Client: The target is an iron-sulfur cluster assembly accessory protein from Clostridia.

Target sequence: MEFTFDEKAKNALNELIENSSEEYVRIKVFYGCGRPAYDLYPDFKSDEDEEVIISGIKFVVNKKDVRACNKLEIKYDKEVFNKGFYIRDLD

Starting nanobody, numbered sequentially along the chain: DVQLQESGGGSVQAGGSLTLSCTASGLTLFIYVMGWYRQAPGKERELIATITGVGYTYYKDSVQGRFIITRDNTGDNTKSTVTLQMNRLKPEDTAVYYCNTGDLRTQEQTWGQGTRVTVSS

Folding the sequences together gives this model.
């Protein structure tokens, strides 16, 4: 799993975790027609998760979803509806 | 296409409470983030609260602990109602509040017409 993000997104991810009681950034995958949809939010790690650490940020993805999270770009703009984050599949 | 119906709002004195409601109808609503932006006179529109199809909530710091967003999905995920409970209202909460949906896959948004909220000192 390879996640890329610029300095704005990195700072926003650290702030998201700092303002939470959880220490992991969960990548949630939604399946349907076409490409998957992605969300992120603070969460716990469980035995059903795969962890990756990128630039000091701990990410968790359910093991069933690892293939859908091969190459993701995480972007941040404070005005974007999903708490400023959007995720693009690069694969 | 997503269709939105907004309700609620009005005028209250500082310290009071109001409830906003927004019903979205459309297909595959579980991938839509629903919530509110607000725009005060002379200011830019700002995101204040959202809730995802799985129930994750986000609040802007200025409303955290005072506003509560909830979401109820019905009709095989073809209809969702979100409710914003606004407590301990302050004059600085005076704004037009816009219901918004965002598609997590396409980033496309749908906007409500807006609901005026006025908080008197």
């Amino acid at each position: 799993m390879e996640f890329t993000f610029d300095e704005k997104a990195k700072n926003a991810l650290n702030e998201l975790i700092e303002n939470s009681s959880e220490e992991y950034v969960r990548i949630k995958v939604f399946y349907g027609c076409g490409r998957p949809a992605y969300d992120l939010y603070p969460d716990f790690k469980s035995d059903e998760d795969e962890e990756v650490i990128i630039s000091g940020i701990k990410f968790v993805v359910n093991k069933k979803d690892v293939r859908a999270c091969n190459k993701l770009e995480i972007k941040y703009d404070k005005e974007v509806f999903n708490k400023g984050f959007y995720i693009r599949d690069l694969d | 296409d997503v269709q939105l119906q907004e309700s609620g709002g009005g005028s209250v004195q500082a310290g009071g409470s109001l409830t906003l409601s927004c019903t979205a109808s459309g297909l595959t609503l579980f991938i839509y983030v629903m919530g509110w932006y607000r725009q005060a006179p002379g200011k830019e529109r700002e995101l204040i609260a959202t809730i995802t199809g799985v129930g994750y909530t986000y609040y802007k710091d200025s409303v955290q602990g005072r506003f509560i967003i909830t979401r109820d999905n019905t009709g095989d995920n073809t209809k969702s109602t979100v409710t914003l409970q606004m407590n301990r209202l302050k004059p600085e909460d005076t704004a037009v509040y816009y219901c918004n949906t965002g598609d997590l896959r396409t980033q496309e948004q749908t906007w409500g017409q807006g609901t005026r909220v006025t908080v008197s000192s």

Consultant: All the structures and binding effects here come from computation rather than measurement.

Client: The first step is D103N in the binder's CDR3, where the aspartate only grazes target F81. What's the verdict?

Consultant: Favourable: predicted binding improves. N103 also just grazes F81, so the contacts don't explain the gain, though removing a negative charge may help. This becomes the template, the design that further changes build on.

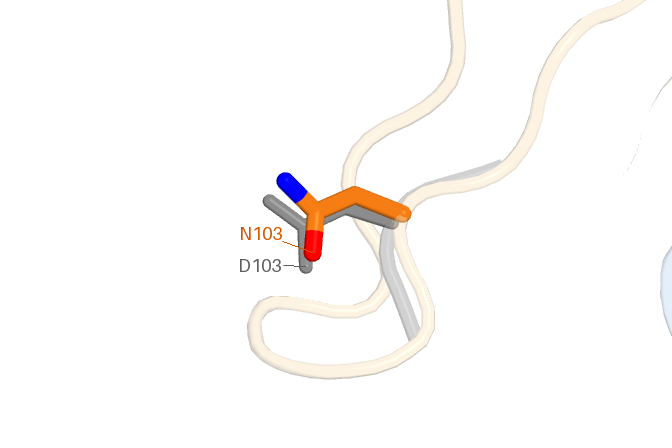
Binder change D103N, with the old side chain gray and the new one orange; target residues, otherwise blue, are too distant to appear. The close-ups each come from a single predicted structure, whose polar contacts are dashed; the text counts only contacts that most of the models share.

Client: Binder N100, in CDR3, also brushes target F81. Does the N100H variant bind less or more avidly than the template?

Consultant: Less avidly, in the prediction. The histidine rests against F81, but the binder's framework L47 loses its contact with that ring, which may be a poor trade here. The template stays.

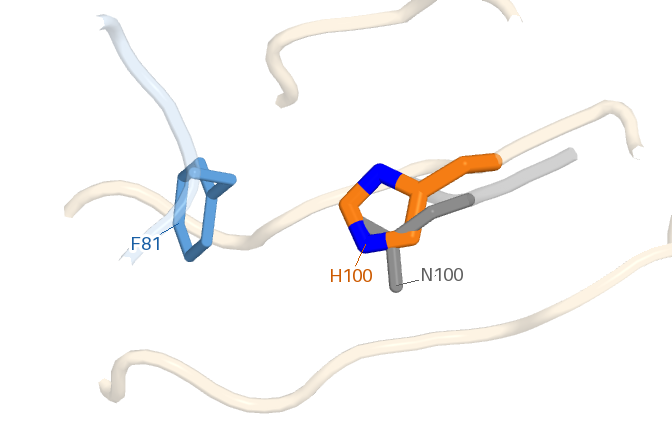
Binder change N100H beside target F81.

Client: In CDR2, V54 lies against target F30 and Y41, and binder Y58 against target K83. I only have budget for improvements. Does V54E+Y58R qualify?

Consultant: It doesn't; predicted binding drops sharply, and no reliable pose emerges. A charged glutamate may suit those aromatic rings poorly, and arginine may repel K83, but neither change is isolated. Both are dropped.

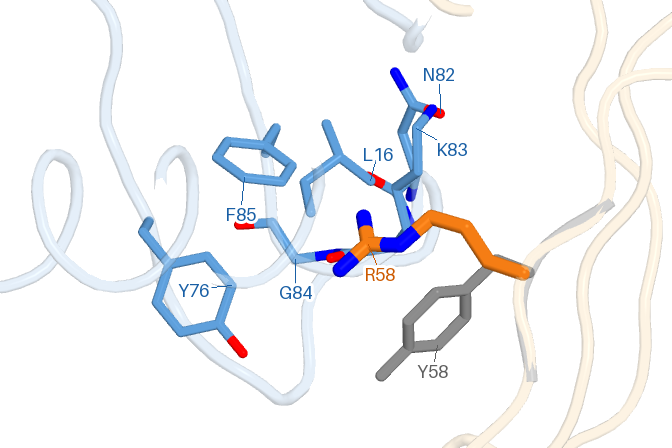
Binder change Y58R, laid onto the template's pose, near target N82, K83 and F85.

Client: T52, in CDR2, makes only glancing contact with target D39 and N82. Might T52N be expected to bind more poorly?

Consultant: No; it's expected to bind better. N52 hydrogen-bonds to target D39, probably because its amide reaches further than threonine's hydroxyl. Binder L104 shifts from target N82 to F81, while framework Y37 loses its bond to the target's E79 backbone and framework L47 leaves F81. The new bond seems to outweigh those losses, and T52N joins the template.

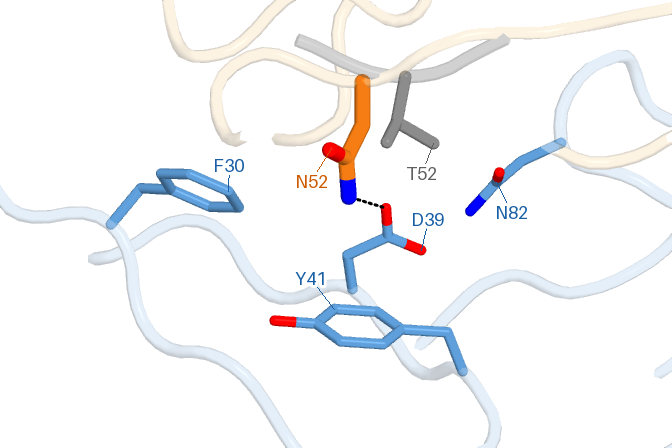
Binder change T52N among target F30, D39, Y41 and N82.

Client: Binder N52 bonds to target D39; in CDR3, G102 skims target F81 and Q109 presses on it. Is binding worse or better with N52S+G102R+Q109P?

Consultant: Much worse, as modelled, with no dependable pose. Serine may fall short of D39, arginine may crowd F81, and proline may distort the backbone. Any of these could be responsible, and none is kept.

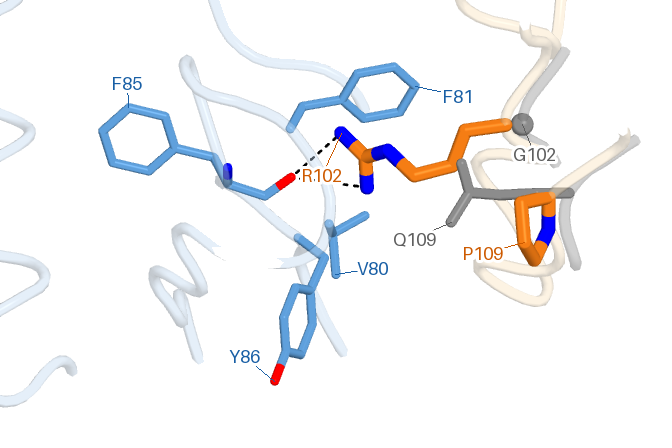
Binder changes G102R and Q109P near target V80, F81 and Y86.

Client: R105, in CDR3, hydrogen-bonds to the backbone of target loop residues C33 and R35. What's the verdict on R105Q?

Consultant: Neutral. Predicted binding is about the same. Glutamine keeps the bond to R35 and loses the one to C33, suggesting that a neutral hydrogen-bond donor can serve this loop. The template retains R105.

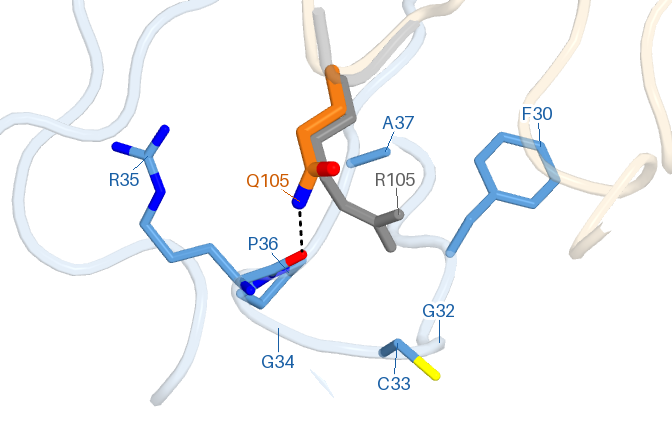
Binder change R105Q beside the target loop around C33 and R35.

Client: In CDR1, T28 has no steady target contact, while I31 sits against target F30 and A37. Binder R105 holds the backbone of target C33 and R35. Does T28I+I31F+R105Q bind less or more avidly?

Consultant: About equally avidly, by prediction. Binder I28 finds no stable partner, F31 covers the same residues as isoleucine, and Q105 makes both backbone bonds. Little changes at the interface, which fits the outcome, and the template stands.

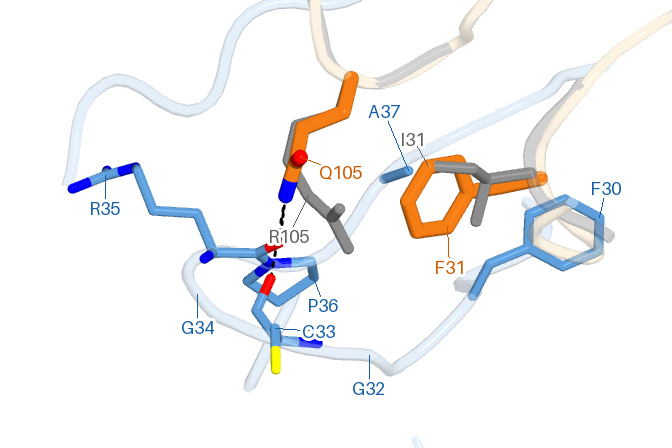
Binder changes R105Q and I31F with target F30, C33, R35 and A37.

Client: Y56, in CDR2, lies across target Y41, P42 and K83. Does Y56S qualify for my budget?

Consultant: It doesn't; computed binding goes down. Serine still meets Y41 but no longer reaches P42 or K83. A broad ring is probably needed to span this patch, so the binder keeps Y56.

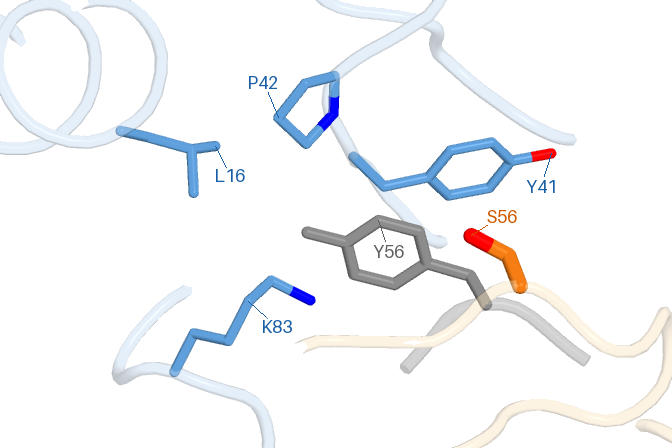
Binder change Y56S with target Y41, P42 and K83.

Client: The binder's own F30, in CDR1, leans on target F30 and Y31. Binder N52 bonds to target D39, and binder R105 to target C33 and R35. Might F30L+N52P+R105K bind more poorly?

Consultant: Yes, far poorer binding is expected. Binder L30 hardly reaches target F30, binder V54 loses that ring, and P52 only brushes D39. K105 keeps both backbone bonds and rests against R35. Proline cannot donate a hydrogen bond to D39, making it a plausible culprit, though the step doesn't isolate it. Nothing carries forward.

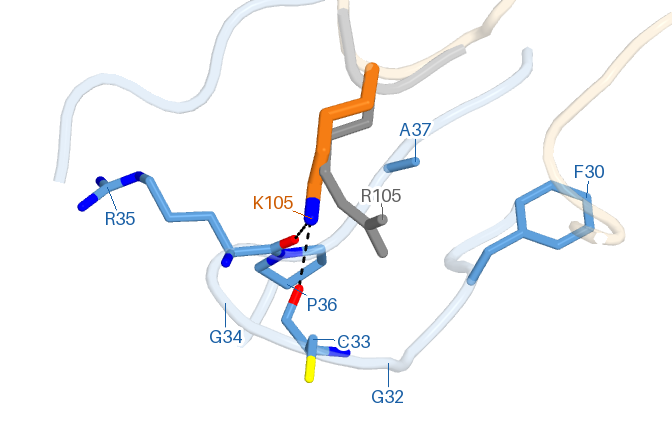
Binder change R105K beside target C33, G34 and R35.

Client: Is binding worse or better with F30S alone, which removes the binder ring lying against target F30 and Y31?

Consultant: Neither; the prediction is essentially unchanged. Serine retains only a faint contact with target F30, so the binder's ring here appears dispensable. With no gain, the template stays as it is.

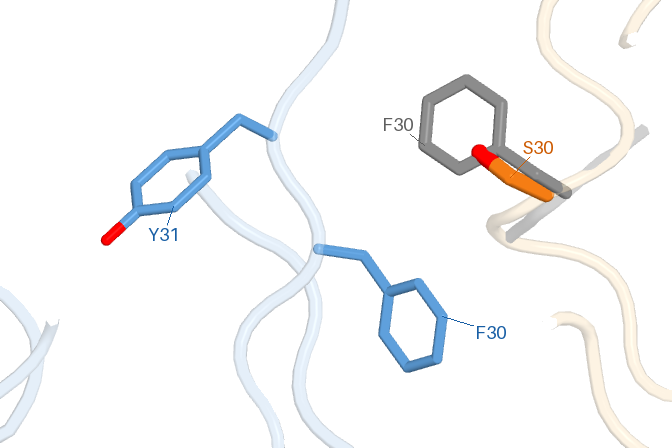
Binder change F30S next to target F30 and Y31.

Client: In CDR2, T50 grazes target F81 and N52 bonds to target D39. In CDR3, L104 nestles against target F30, D39 and F81. What's the verdict on T50I+N52I+L104Y?

Consultant: Unfavourable, with much weaker predicted binding and no trustworthy pose. Isoleucine's side chain cannot hydrogen-bond to D39, and tyrosine may be too large for the leucine's place. The blame can't be apportioned, and all three are discarded.

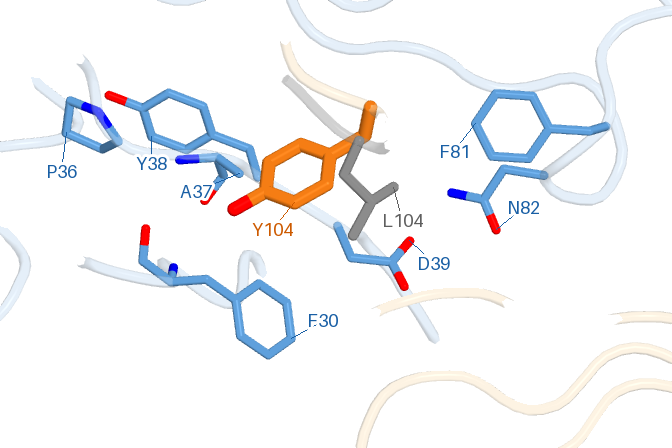
Binder change L104Y, laid onto the template's pose, among target F30, Y38, D39 and F81.

Client: Binder F30 contacts target F30 and Y31, binder I31 contacts target F30 and A37, and G53 in CDR2 has no steady partner. Would you tell me whether F30S+I31F+G53S binds less or more avidly?

Consultant: More avidly, as computed, so this becomes the template. Binder F31 spreads over target F30, Y31, G32 and A37, while both serines touch the target only lightly. Binder V33 gains target N82, binder R105 gains target A37, and binder L104 trades target F81 for Y38. Shrinking position 30 may let the neighbouring ring settle, since I31F gains no contacts in the earlier combination. G53S could also contribute.

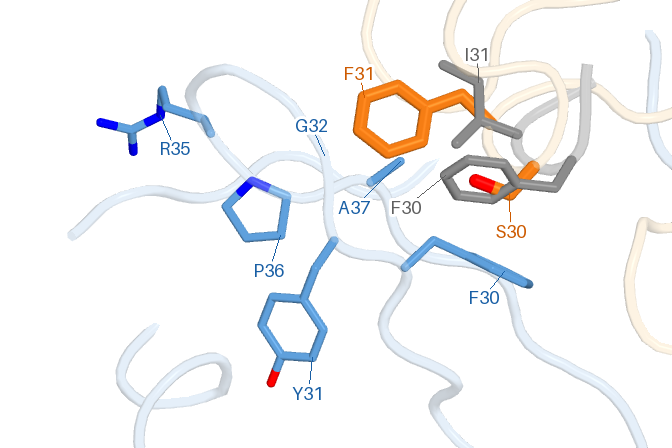
Binder changes I31F and F30S with target F30, Y31, G32 and A37.

Client: Binder F31 now covers target F30, Y31, G32 and A37, and binder Y56 spans target Y41, P42 and K83. Does F31K+Y56F earn a place in my budget?

Consultant: It doesn't; modelled binding goes down. F56 keeps the tyrosine's contacts. K31 loses target Y31 and bonds to the backbone of target C33 and R35, while binder R105 loses those same bonds. The lysine may simply displace the arginine, although the missing hydroxyl at position 56 could matter too. The template holds.

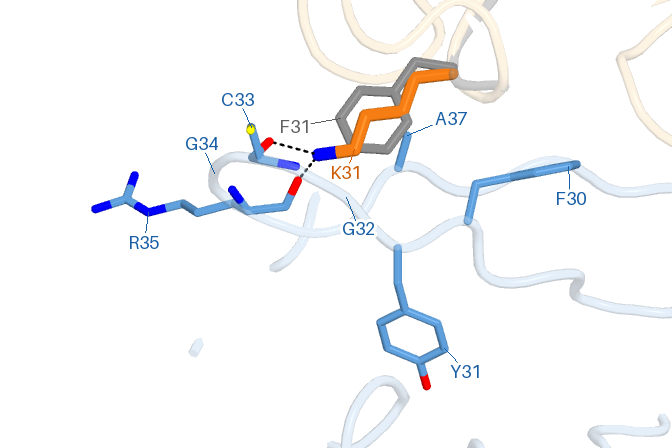
Binder change F31K near target Y31, C33 and R35.

Client: In CDR3, N103 skims target F81, and L104 sits against target F30, Y38 and D39. Might N103D+L104I be expected to bind more poorly?

Consultant: Yes, much poorer binding is expected. I104 keeps F30 but exchanges Y38 and D39 for target A37, and binder R105 loses its hold on target C33 and R35. Isoleucine branches closer to the backbone and may shift CDR3, while N103D undoes an earlier gain. Neither is adopted.

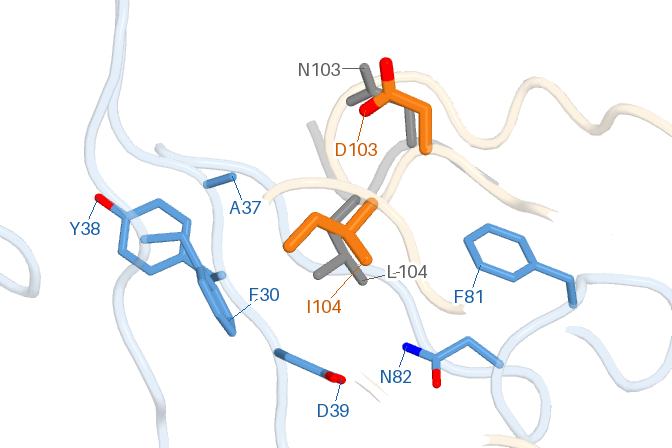
Binder changes L104I and N103D with target F30, A37, Y38 and D39.

Client: Binder F31 covers the target patch around F30 and A37. In CDR3, N103 grazes target F81, and Q107 rests on target F81 and Y86. Is binding worse or better with F31K+N103V+Q107F?

Consultant: Far worse, by prediction. There's no credible pose, so contacts can't explain it. F31K appears in another losing variant, but again in company, and either CDR3 change could be harmful. The template is unchanged.

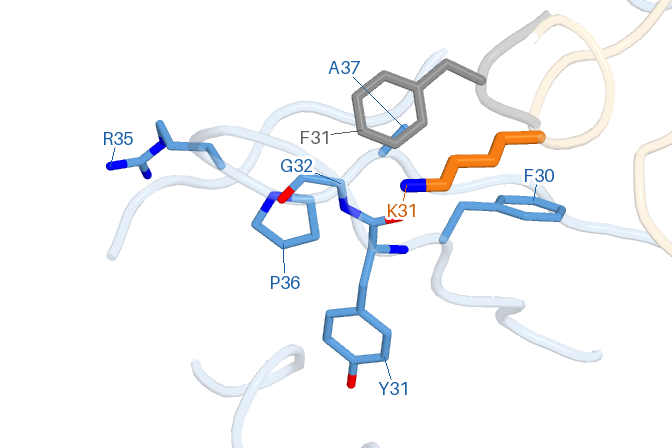
Binder change F31K, laid onto the template's pose, near target F30, Y31 and A37.

Client: T28 in CDR1 now just reaches target G32, and N100 in CDR3 brushes target F81. What's the verdict on T28I+N100H?

Consultant: Favourable: predicted binding improves, and both are kept. I28 settles against target G32 and C33, and H100 against F81, though binder V33 loses target F81 and N82. N100H alone fares worse on an earlier template, and I28 finds no partner in its earlier combination. The remodelled CDR1 may now bring isoleucine within reach of the target loop, but neither change can take sole credit.

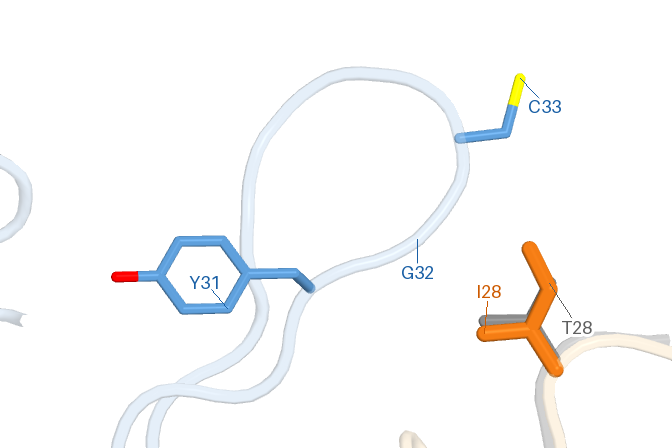
Binder change T28I beside target Y31, G32 and C33.

Client: Which design comes out best overall?

Consultant: The one carrying T28I+F30S+I31F+T52N+G53S+N100H+D103N. It is predicted to bind far better than the start, with a confidently modelled interface.

Its sequence: DVQLQESGGGSVQAGGSLTLSCTASGLILSFYVMGWYRQAPGKERELIATINSVGYTYYKDSVQGRFIITRDNTGDNTKSTVTLQMNRLKPEDTAVYYCHTGNLRTQEQTWGQGTRVTVSS

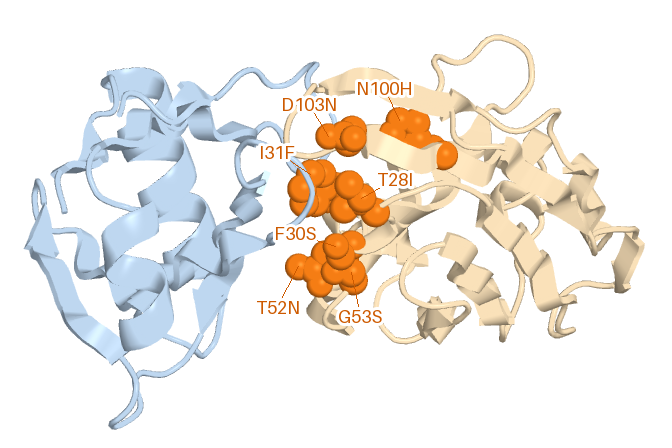
The whole final complex, with the target pale blue, the binder pale orange and side chains that differ from the start as orange spheres.

Client: So what does this target want from a binder?

Consultant: The predictions favour hydrophobic cover around target F30, supplied by binder F31, V54 and L104, with binder I28 extending onto target G32 and C33. Binder position 30 can be small. They also favour well-placed hydrogen-bond donors: asparagine at binder 52 for target D39, and arginine at binder 105 for the backbone of target C33 and R35, where glutamine does about as well on an earlier template.

An aromatic ring at binder 56 suits target Y41 and P42, with binder Y58 against target K83. Binder H100, Q107 and Q109 gather around target F81, and asparagine is preferred to aspartate at binder 103.

The clearest thing to avoid is shrinking binder Y56 to serine. With less certainty, because the changes come in groups, the predictions also argue against replacing binder N52 or L104, putting lysine at 31, or adding charges at 54 and 58.